Side-chain requirements of a nanobody designed against ribosomal protein L7/L12

The surface covered by the nanobody consisted of an exposed β-strand and the helices and loops around it. It belonged to the 50S ribosomal protein L7/L12 from Bacillota, of which the sequence used here may represent a single domain. All structures and effects on binding described below were computed rather than measured.

The target sequence was: MKTGLEGALSMLGLARRGGRVVSGDRAVLAACKSGQAQVILLARDASENTRRRFREAAARAGVAVQEVGDKVRFGEALGQSPRAVVAVTHRGFAKAVVERLASQPAGRPGGGEESLESD

The starting nanobody sequence was: QVQLVESGGGLVQAGDSLRLSCAASGRTFSNVGMGWFRQALGKEREFVAVIFRRDFIIYYTDSVKGRFTISRDNAKNTVYLQMNSLKPEDTAVYYCARARGLLIDESFKPEYYEYWGQGTQVTVSS

Folding the sequences together gives this model.
């Protein structure tokens, strides 16, 4: 089982093939409004305006946000062009993604990719 | 206005279990992260666990993984910390706290929490 960011991105790819991921601004906002979004991933290289927009949308919908990875890696995991924002729309897949992210070392899950050594 | 009241602390032996409760009043906590922190004598307050509205979004500090379980009961507006296999190193005042929002990345930091309980003492003797 892969862990950390790489494991989470692999799980996103699996969730995408299962129809349980939406990506891009319009689709993620719709998933928040409809109550389908279970967790939101925001690329760390997304613009500040994009990050603020989705933090606010998530707050209105009661959906937790993880700022992690980057647009290119999100796109590659989904077989798509770079994506600033992704929502997982299925509880089981959302849990699996979050669990893999939680295996990152140190107490800053939103930091850059690092080895499993302590900071 | 939110008030948080911890209960369930006490003196126990190493290896015992204890269940802490955090009752929230005022607004519901279902829209934000709810966390447990602890502070041992002479040390800074440290992160223990957090649970979000989606109750599968849960994080633990490494030293408690596999031994502690955070959970929530939205109907009772209460968060729990089940502490199994307690060790003397777990001795601390345990605080319940309510985060200002839903940013997972900030939920490990005491500064992200705007409401705090008064704490409940857990003492684990060998």
């Amino acid at each position: 089982m892969k862990t950390g960011l790489e494991g989470a991105l692999s799980m996103l790819g699996l969730a995408r093939r299962g129809g349980r991921v939406v990506s891009g601004d319009r689709a993620v906002l719709a998933a928040c409004k409809s109550g389908q979004a279970q967790v939101i991933l925001l690329a760390r290289d997304a613009s500040e305006n994009t990050r603020r927009r989705f933090r606010e949308a998530a707050a209105r919908a009661g959906v937790a946000v993880q700022e992690v990875g980057d647009k290119v890696r999100f796109g590659e995991a989904l077989g798509q062009s770079p994506r600033a924002v992704v929502a997982v729309t299925h509880r089981g897949f959302a849990k699996a993604v979050v669990e893999r992210l939680a295996s990152q070392p140190a107490g800053r899950p939103g930091g850059g990719e690092e080895s499993l050594e302590s900071d | 206005q939110v008030q948080l009241v911890e209960s369930g602390g006490g003196l126990v032996q190493a290896g015992d279990s204890l269940r802490l409760s955090c009752a929230a009043s005022g607004r519901t906590f279902s829209n934000v992260g709810m966390g447990w922190f602890r502070q041992a004598l002479g040390k800074e307050r440290e992160f223990v666990a957090v649970i979000f509205r989606r109750d599968f979004i849960i994080y633990y500090t490494d030293s408690v993984k596999g031994r502690f379980t955070i959970s929530r009961d939205n109907a009772k507006n209460t968060v729990y910390l089940q502490m199994n296999s307690l060790k003397p190193e777990d001795t601390a005042v345990y605080y319940c706290a309510r985060a200002r929002g839903l940013l997972i990345d900030e939920s490990f930091k005491p500064e992200y929490y705007e409401y705090w309980g008064q704490g409940t003492q857990v003492t684990v003797s060998s």

Residues were numbered sequentially along each chain, without an antibody numbering scheme. In the starting model, the binder's CDR3 lay along the exposed strand, where Leu102 and Ile104 formed backbone hydrogen bonds with target Val65. CDR2 covered the adjoining surface, including target Gln38 and the helix bearing Arg91, Ala94, Lys95 and Val98. Each round mutated the parent sequence, meaning the best design up to that point, and was judged against it.

The first round introduced Asp55Gly in CDR2, removing an aspartate that formed a salt bridge with target Arg91. The mutation seemed not to matter for predicted binding, and the parent sequence was kept. The glycine made no persistent contact with the target. The salt bridge therefore probably contributed little, as is common when the attraction between surface charges is offset by the cost of displacing their water.

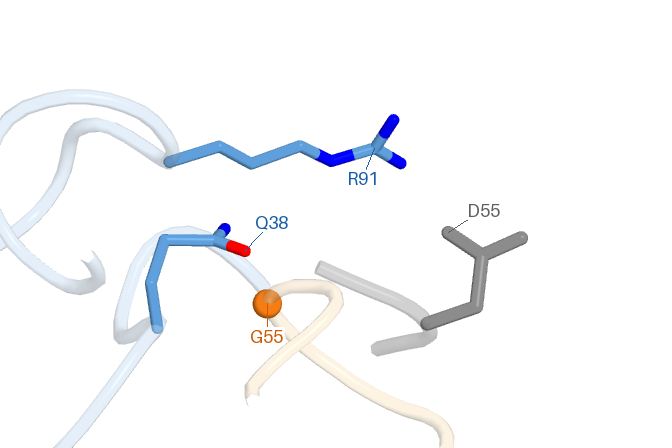
Asp55Gly near target Gln38 and Arg91, with the old binder laid onto the new pose, the old residue in gray, the new one in orange and target residues in blue. Dashes in these pictures mark polar contacts in a single prediction; the text goes by what most predictions agree on, which may be fewer bonds.

The second round tested Asp105Leu in CDR3. The aspartate had hydrogen-bonded to target Gln66 and to the backbone of Glu67, against which it also rested. In the calculations, the mutation appeared to compromise binding severely, and it was discarded. The variant could not be placed reliably on the target. Leucine resembles aspartate in shape but has no side-chain hydrogen-bond acceptor, so the loss of polar anchoring to the strand was a likely cause.

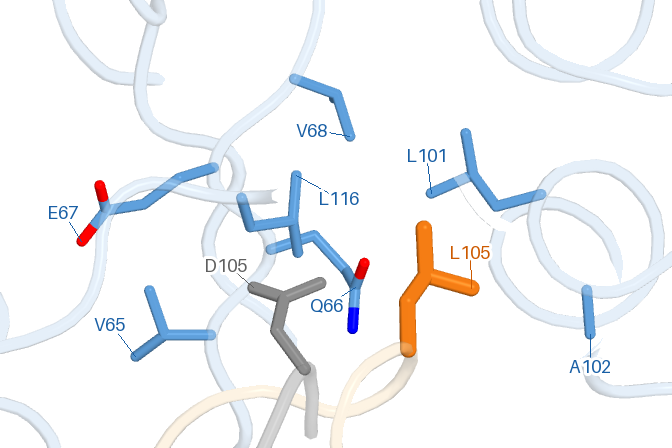
Asp105Leu, with nearby target residues including Val65, Gln66, Glu67 and Val68.

The third round combined Leu102Val, Leu103Phe and Ile104Thr in CDR3. Leu102 had touched target Gly62, Val63 and Ala64, Leu103 had touched target Arg55 and Val65, and Ile104 had lain along target Ala64, Val65 and Gln66. Predicted affinity fell far below that of the parent sequence, which was retained. No dependable binding geometry emerged. Reshaping three consecutive side chains may have disturbed the backbone pairing with the target strand, although no single mutation could be blamed.

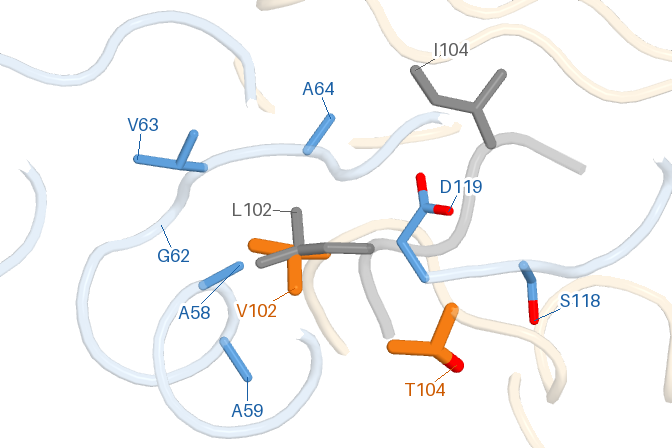
Leu102Val and Ile104Thr, with target residues including Ala58, Ala59, Gly62, Val63 and Ala64.

In the fourth round, Phe52Tyr and Tyr59Lys in CDR2 accompanied Asp105Leu. Phe52 had rested on target Ala64 and Tyr59 on target Val98 and Ala102, while Asp105 supplied its hydrogen bonds to the strand. The complex was predicted to form much less readily, and the mutations were dropped. The model left the binder's position uncertain. Because Asp105Leu had caused a large loss by itself, the round revealed little about the other two mutations.

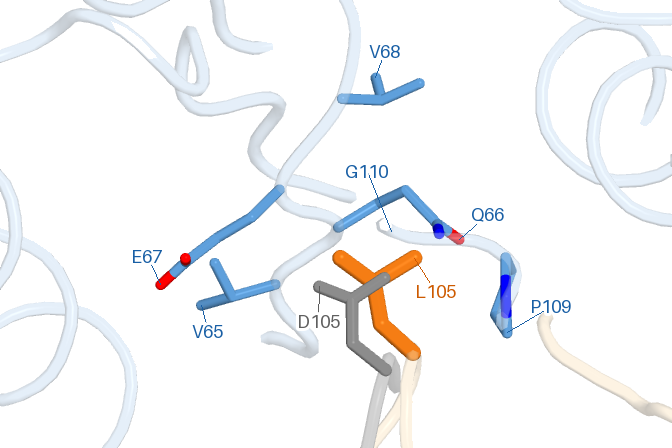
Asp105Leu beside target Val65, Gln66 and Glu67, with the variant laid onto the earlier design's pose.

The fifth round examined Ile104Asn, at the CDR3 residue that covered target Ala64, Val65 and Gln66. This seemed to hurt predicted binding greatly, so isoleucine stayed. The new contacts could not be read with confidence. Asparagine can in principle make the same backbone hydrogen bonds, which suggested that the nonpolar side chain was itself important, perhaps by shielding the paired strands from water.

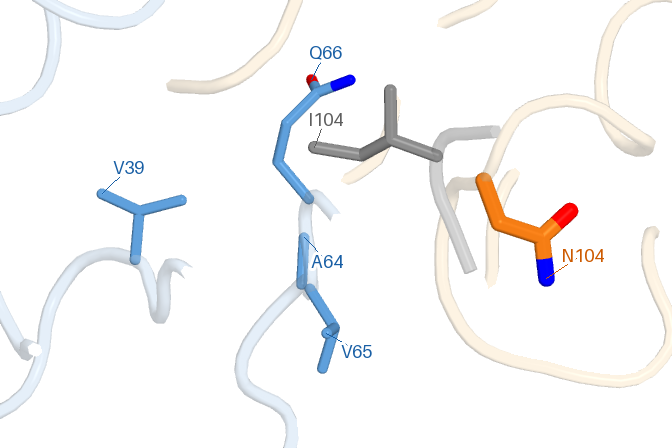
Ile104Asn superimposed on the earlier design's pose, with target Val39, Ala64, Val65 and Gln66.

The sixth round made Gly101Ser, at a CDR3 position with no lasting target contact. The mutation appeared neutral in the prediction and was not adopted. Serine likewise stayed clear of the target, but contacts moved elsewhere. Binder Asn31 reached target Gly62, binder Asp62 formed a salt bridge with target Arg108, and binder Leu102 met target Ala59. Meanwhile, binder Arg53 lost target Ala61 and Gly62, and binder Ile57 lost target Val39. These exchanges may have been minor or may have cancelled out.

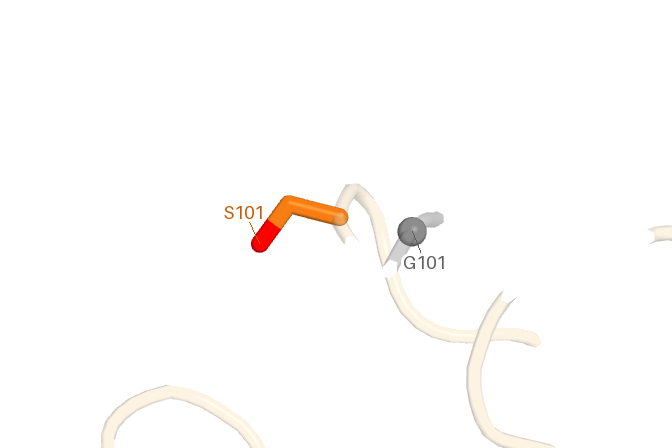
Gly101Ser, with no target residue close enough to be drawn.

The seventh round introduced Phe56Leu in CDR2, where the ring had lain against target Gln38, Arg91, Ala94 and Lys95. Computed affinity decreased sharply relative to the parent sequence, and the mutation was rejected. No well-defined complex was obtained. Since leucine is also hydrophobic, the site probably needed the breadth of a flat ring to span the long target side chains around it.

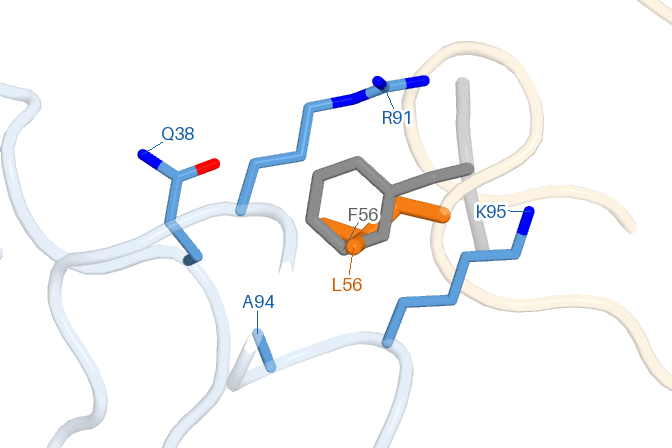
Phe56Leu among target Gln38, Arg91, Ala94 and Lys95.

The eighth round tested Tyr59Thr, replacing the CDR2 ring that leaned on target Val98 and Ala102. The complex was expected to form more readily, and this variant became the parent sequence. Threonine only grazed those two residues. Binder Ile57 exchanged target Val39 for Ala94, binder Asn31 gained target Gly62, and binder Arg53 lost its contacts with target Ala61 and Gly62. The smaller side chain may have let CDR2 settle differently, but several of these shifts had also accompanied the neutral Gly101Ser, so they did not clearly explain the gain.

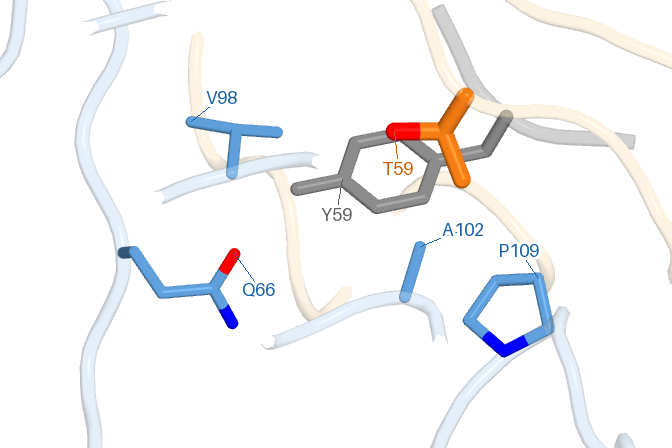
Tyr59Thr near target Gln66, Val98, Ala102 and Pro109.

The ninth round applied Phe52Asn to the new parent sequence, at the CDR2 position that covered target Ala64. The mutation seemed very harmful to modelled binding and was set aside. The binder no longer took up a trustworthy orientation. An alanine methyl group offers an amide no hydrogen-bonding partner, and the shorter asparagine probably left a gap where the ring had been.

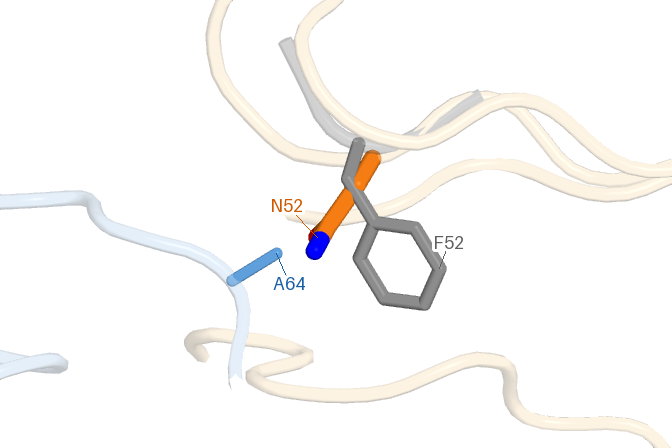
Phe52Asn beside target Ala64, with the variant placed on the earlier design's pose.

The tenth round made Leu102Phe in CDR3. In the parent sequence, this leucine touched target Gly62 and Val63 and paired through its backbone with Val65. The mutation appeared to weaken predicted binding greatly, and leucine was kept. Phenylalanine nevertheless preserved all these contacts and added target Ala59. The contacts thus did not account for the loss, although the ring may have been too bulky to sit comfortably between helix and strand.

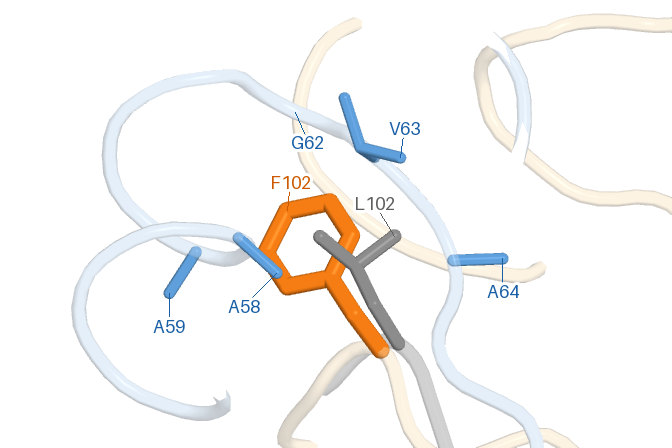
Leu102Phe with target Ala58, Ala59, Gly62, Val63 and Ala64.

The eleventh round tested Phe56Leu in the Thr59 background, where the ring contacted target Gln38 and Arg91. Predicted affinity was far lower than that of the parent sequence, which remained in place. Once more, the variant's placement was unresolved. The aromatic ring apparently mattered even when its contacts with the target helix were less extensive.

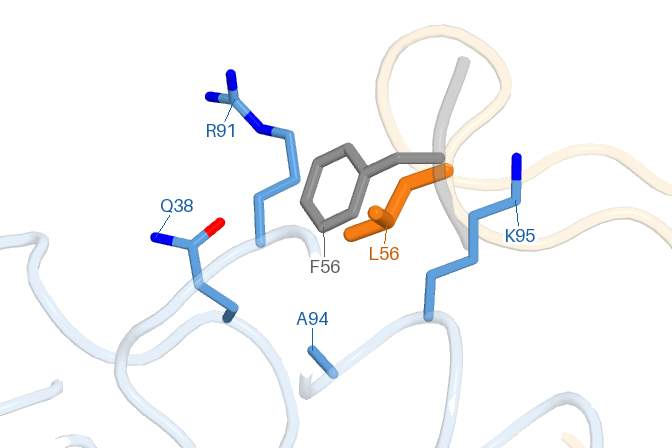
Phe56Leu shown with target Gln38, Arg91, Ala94 and Lys95.

The twelfth round introduced Gly33Ala in CDR1, at a residue that did not consistently touch the target. The complex was predicted to form much more readily, and the mutation was carried forward. Alanine made no stable target contact either. However, binder Arg53 replaced Asn31 against target Gly62, and binder Arg54 gained a hydrogen bond to the backbone of target Ala61. The benefit was presumably indirect: the added methyl group may have restricted the backbone or filled space within the nanobody, steadying the neighbouring CDR2.

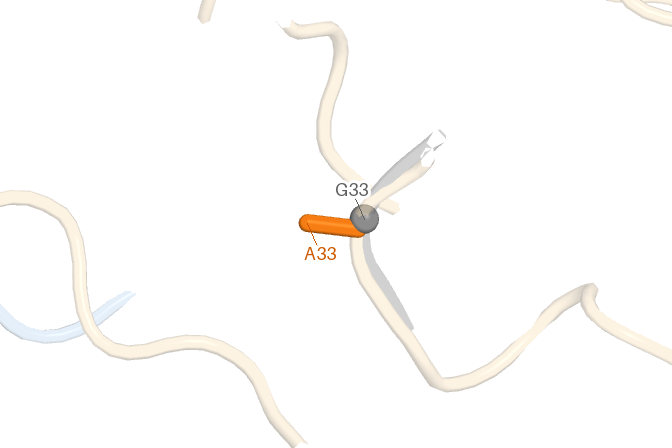
Gly33Ala, with no target residue near enough to appear.

The thirteenth round placed Ile104Asn in this parent sequence, in which the isoleucine reached target Val98 as well as Ala64, Val65 and Gln66. The mutation seemed to hurt computed binding badly and was not kept. No credible arrangement of the two proteins was found. Agreement across two backgrounds strengthened the inference that this largely nonpolar patch required a hydrophobic partner.

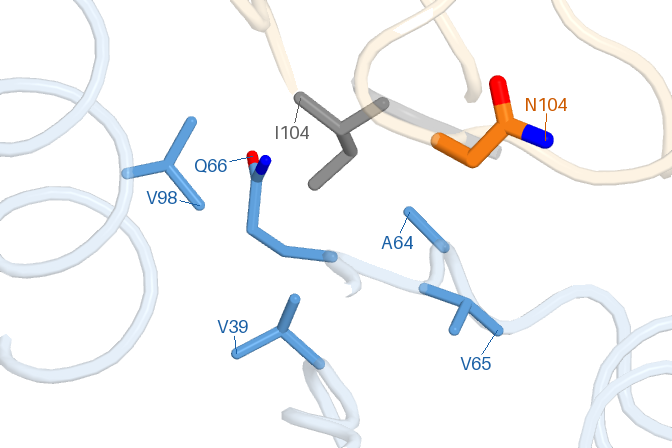
Ile104Asn laid onto the earlier design's pose, with target Val39, Ala64, Val65, Gln66 and Val98.

The fourteenth round combined Asn31Thr in CDR1, Arg53Pro in CDR2 and Lys109Arg in CDR3. Asn31 had only brushed target Ala59, Arg53 had rested on target Gly62, and Lys109 had no regular partner on the target. Together the mutations appeared to boost predicted binding, and all three entered the parent sequence. Proline kept the contact with target Gly62, while Thr31 and Arg109 made no sustained contact. Binder Arg54 lost its packing against target Gln38 and its hydrogen bond to target Ala61. Proline may have stiffened CDR2 in a useful shape, but its contribution was not isolated.

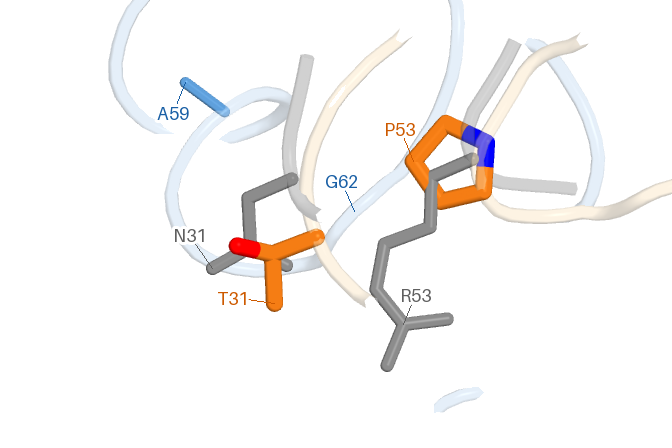
Arg53Pro and Asn31Thr near target Ala59 and Gly62.

The fifteenth round brought together Arg54Ser, Leu102Ile and Leu103His. Arg54 had hydrogen-bonded to the backbone of target Ala37, Leu102 had touched target Gly62 and Val63, and Leu103 had touched target Arg55 and Val65. Modelled affinity dropped steeply, leaving the parent sequence unchanged. Ser54 lost the hydrogen bond and scarcely reached target Gln38. Ile102 kept its backbone pairing but lay against target Ala58, Ala59 and Val65, His103 retained the leucine's partners, and binder Asp55 regained its salt bridge with target Arg91. The lost hydrogen bond, the altered branching at position 102 or the more polar residue at 103 could each have contributed.

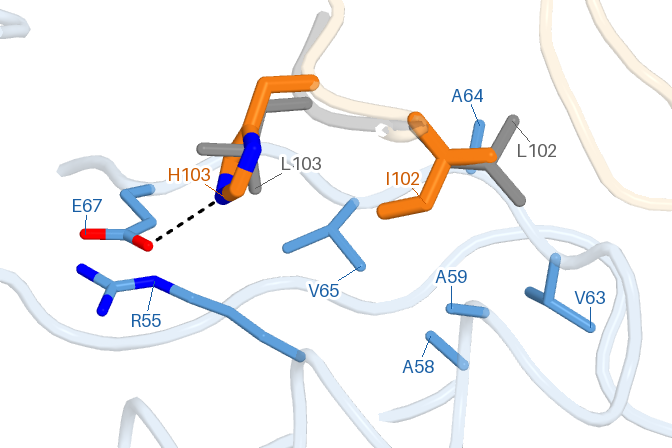
Leu102Ile and Leu103His, with target residues including Arg55, Ala58, Ala59 and Val65.

The sixteenth round tested Thr59Tyr, restoring the original CDR2 residue where threonine made only marginal contact with target Val98 and Ala102. The complex was predicted to form more readily, and the mutation was accepted. The binder shifted on the target, with Tyr59 resting against target Ala102. Binder Arg54 gained a hydrogen bond to target Gln38, Asp55 a salt bridge with target Arg91, and Phe56 a contact with target Ala94. In exchange, binder Ile57 left target Ala94, Ile104 left target Val98, and Asp105 lost its hydrogen bond to target Glu67. Since the opposite mutation had been favoured earlier, the preference at this position probably depended on the mutations acquired in between.

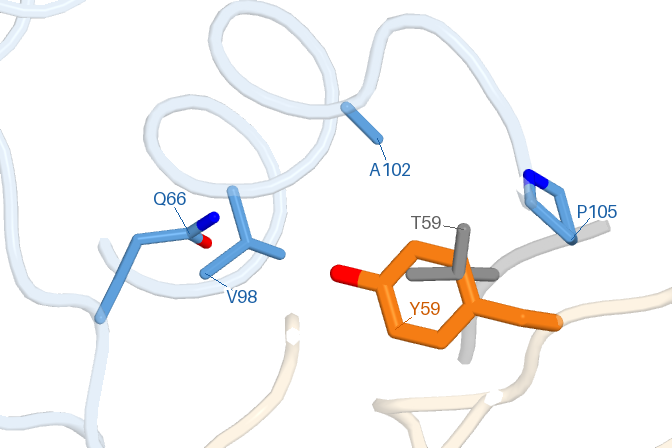
Thr59Tyr near target Gln66, Val98, Ala102 and Pro105.

This variant was the best design overall, with the sequence: QVQLVESGGGLVQAGDSLRLSCAASGRTFSTVAMGWFRQALGKEREFVAVIFPRDFIIYYTDSVKGRFTISRDNAKNTVYLQMNSLKPEDTAVYYCARARGLLIDESFRPEYYEYWGQGTQVTVSS

It differed from the start by Asn31Thr, Gly33Ala, Arg53Pro and Lys109Arg, and was predicted to bind far better. In its confidently modelled interface, binder Thr31 and Pro53 both touched target Gly62, and binder Phe108 lay against target Pro105.

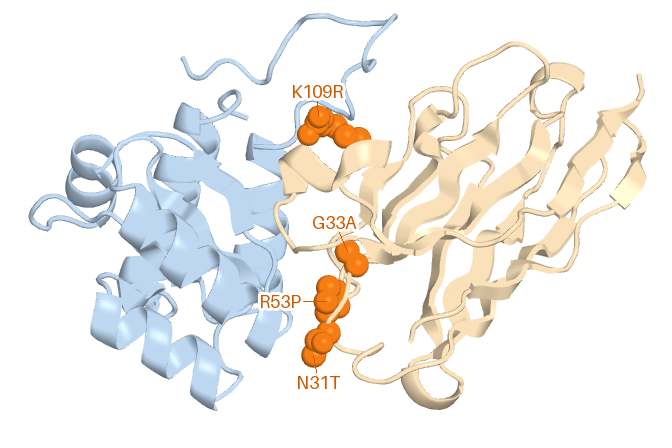
The whole final complex, with the target in pale blue, the binder in pale orange and side chains that differ from the start as orange spheres.

Taken together, the predictions favoured a binder whose CDR3 paired with the target backbone at Val65, presenting leucine at position 102, hydrophobic isoleucine at 104 and a hydrogen-bonding aspartate at 105. In CDR2 they favoured aromatic rings at 52, over target Ala64, and at 56, between target Gln38 and the Arg91 helix. Binder Leu103 and Arg54 also belonged to this interface, although neither was mutated alone. The salt bridge from binder Asp55 appeared dispensable, and the choice between tyrosine and threonine at 59 depended on context.

The predictions disfavoured asparagine at binder positions 52 and 104, leucine at 56 and 105, and a bulky ring at 102. They rewarded leaving those central side chains intact while adjusting the loops that supported them, most clearly with alanine in place of glycine at position 33.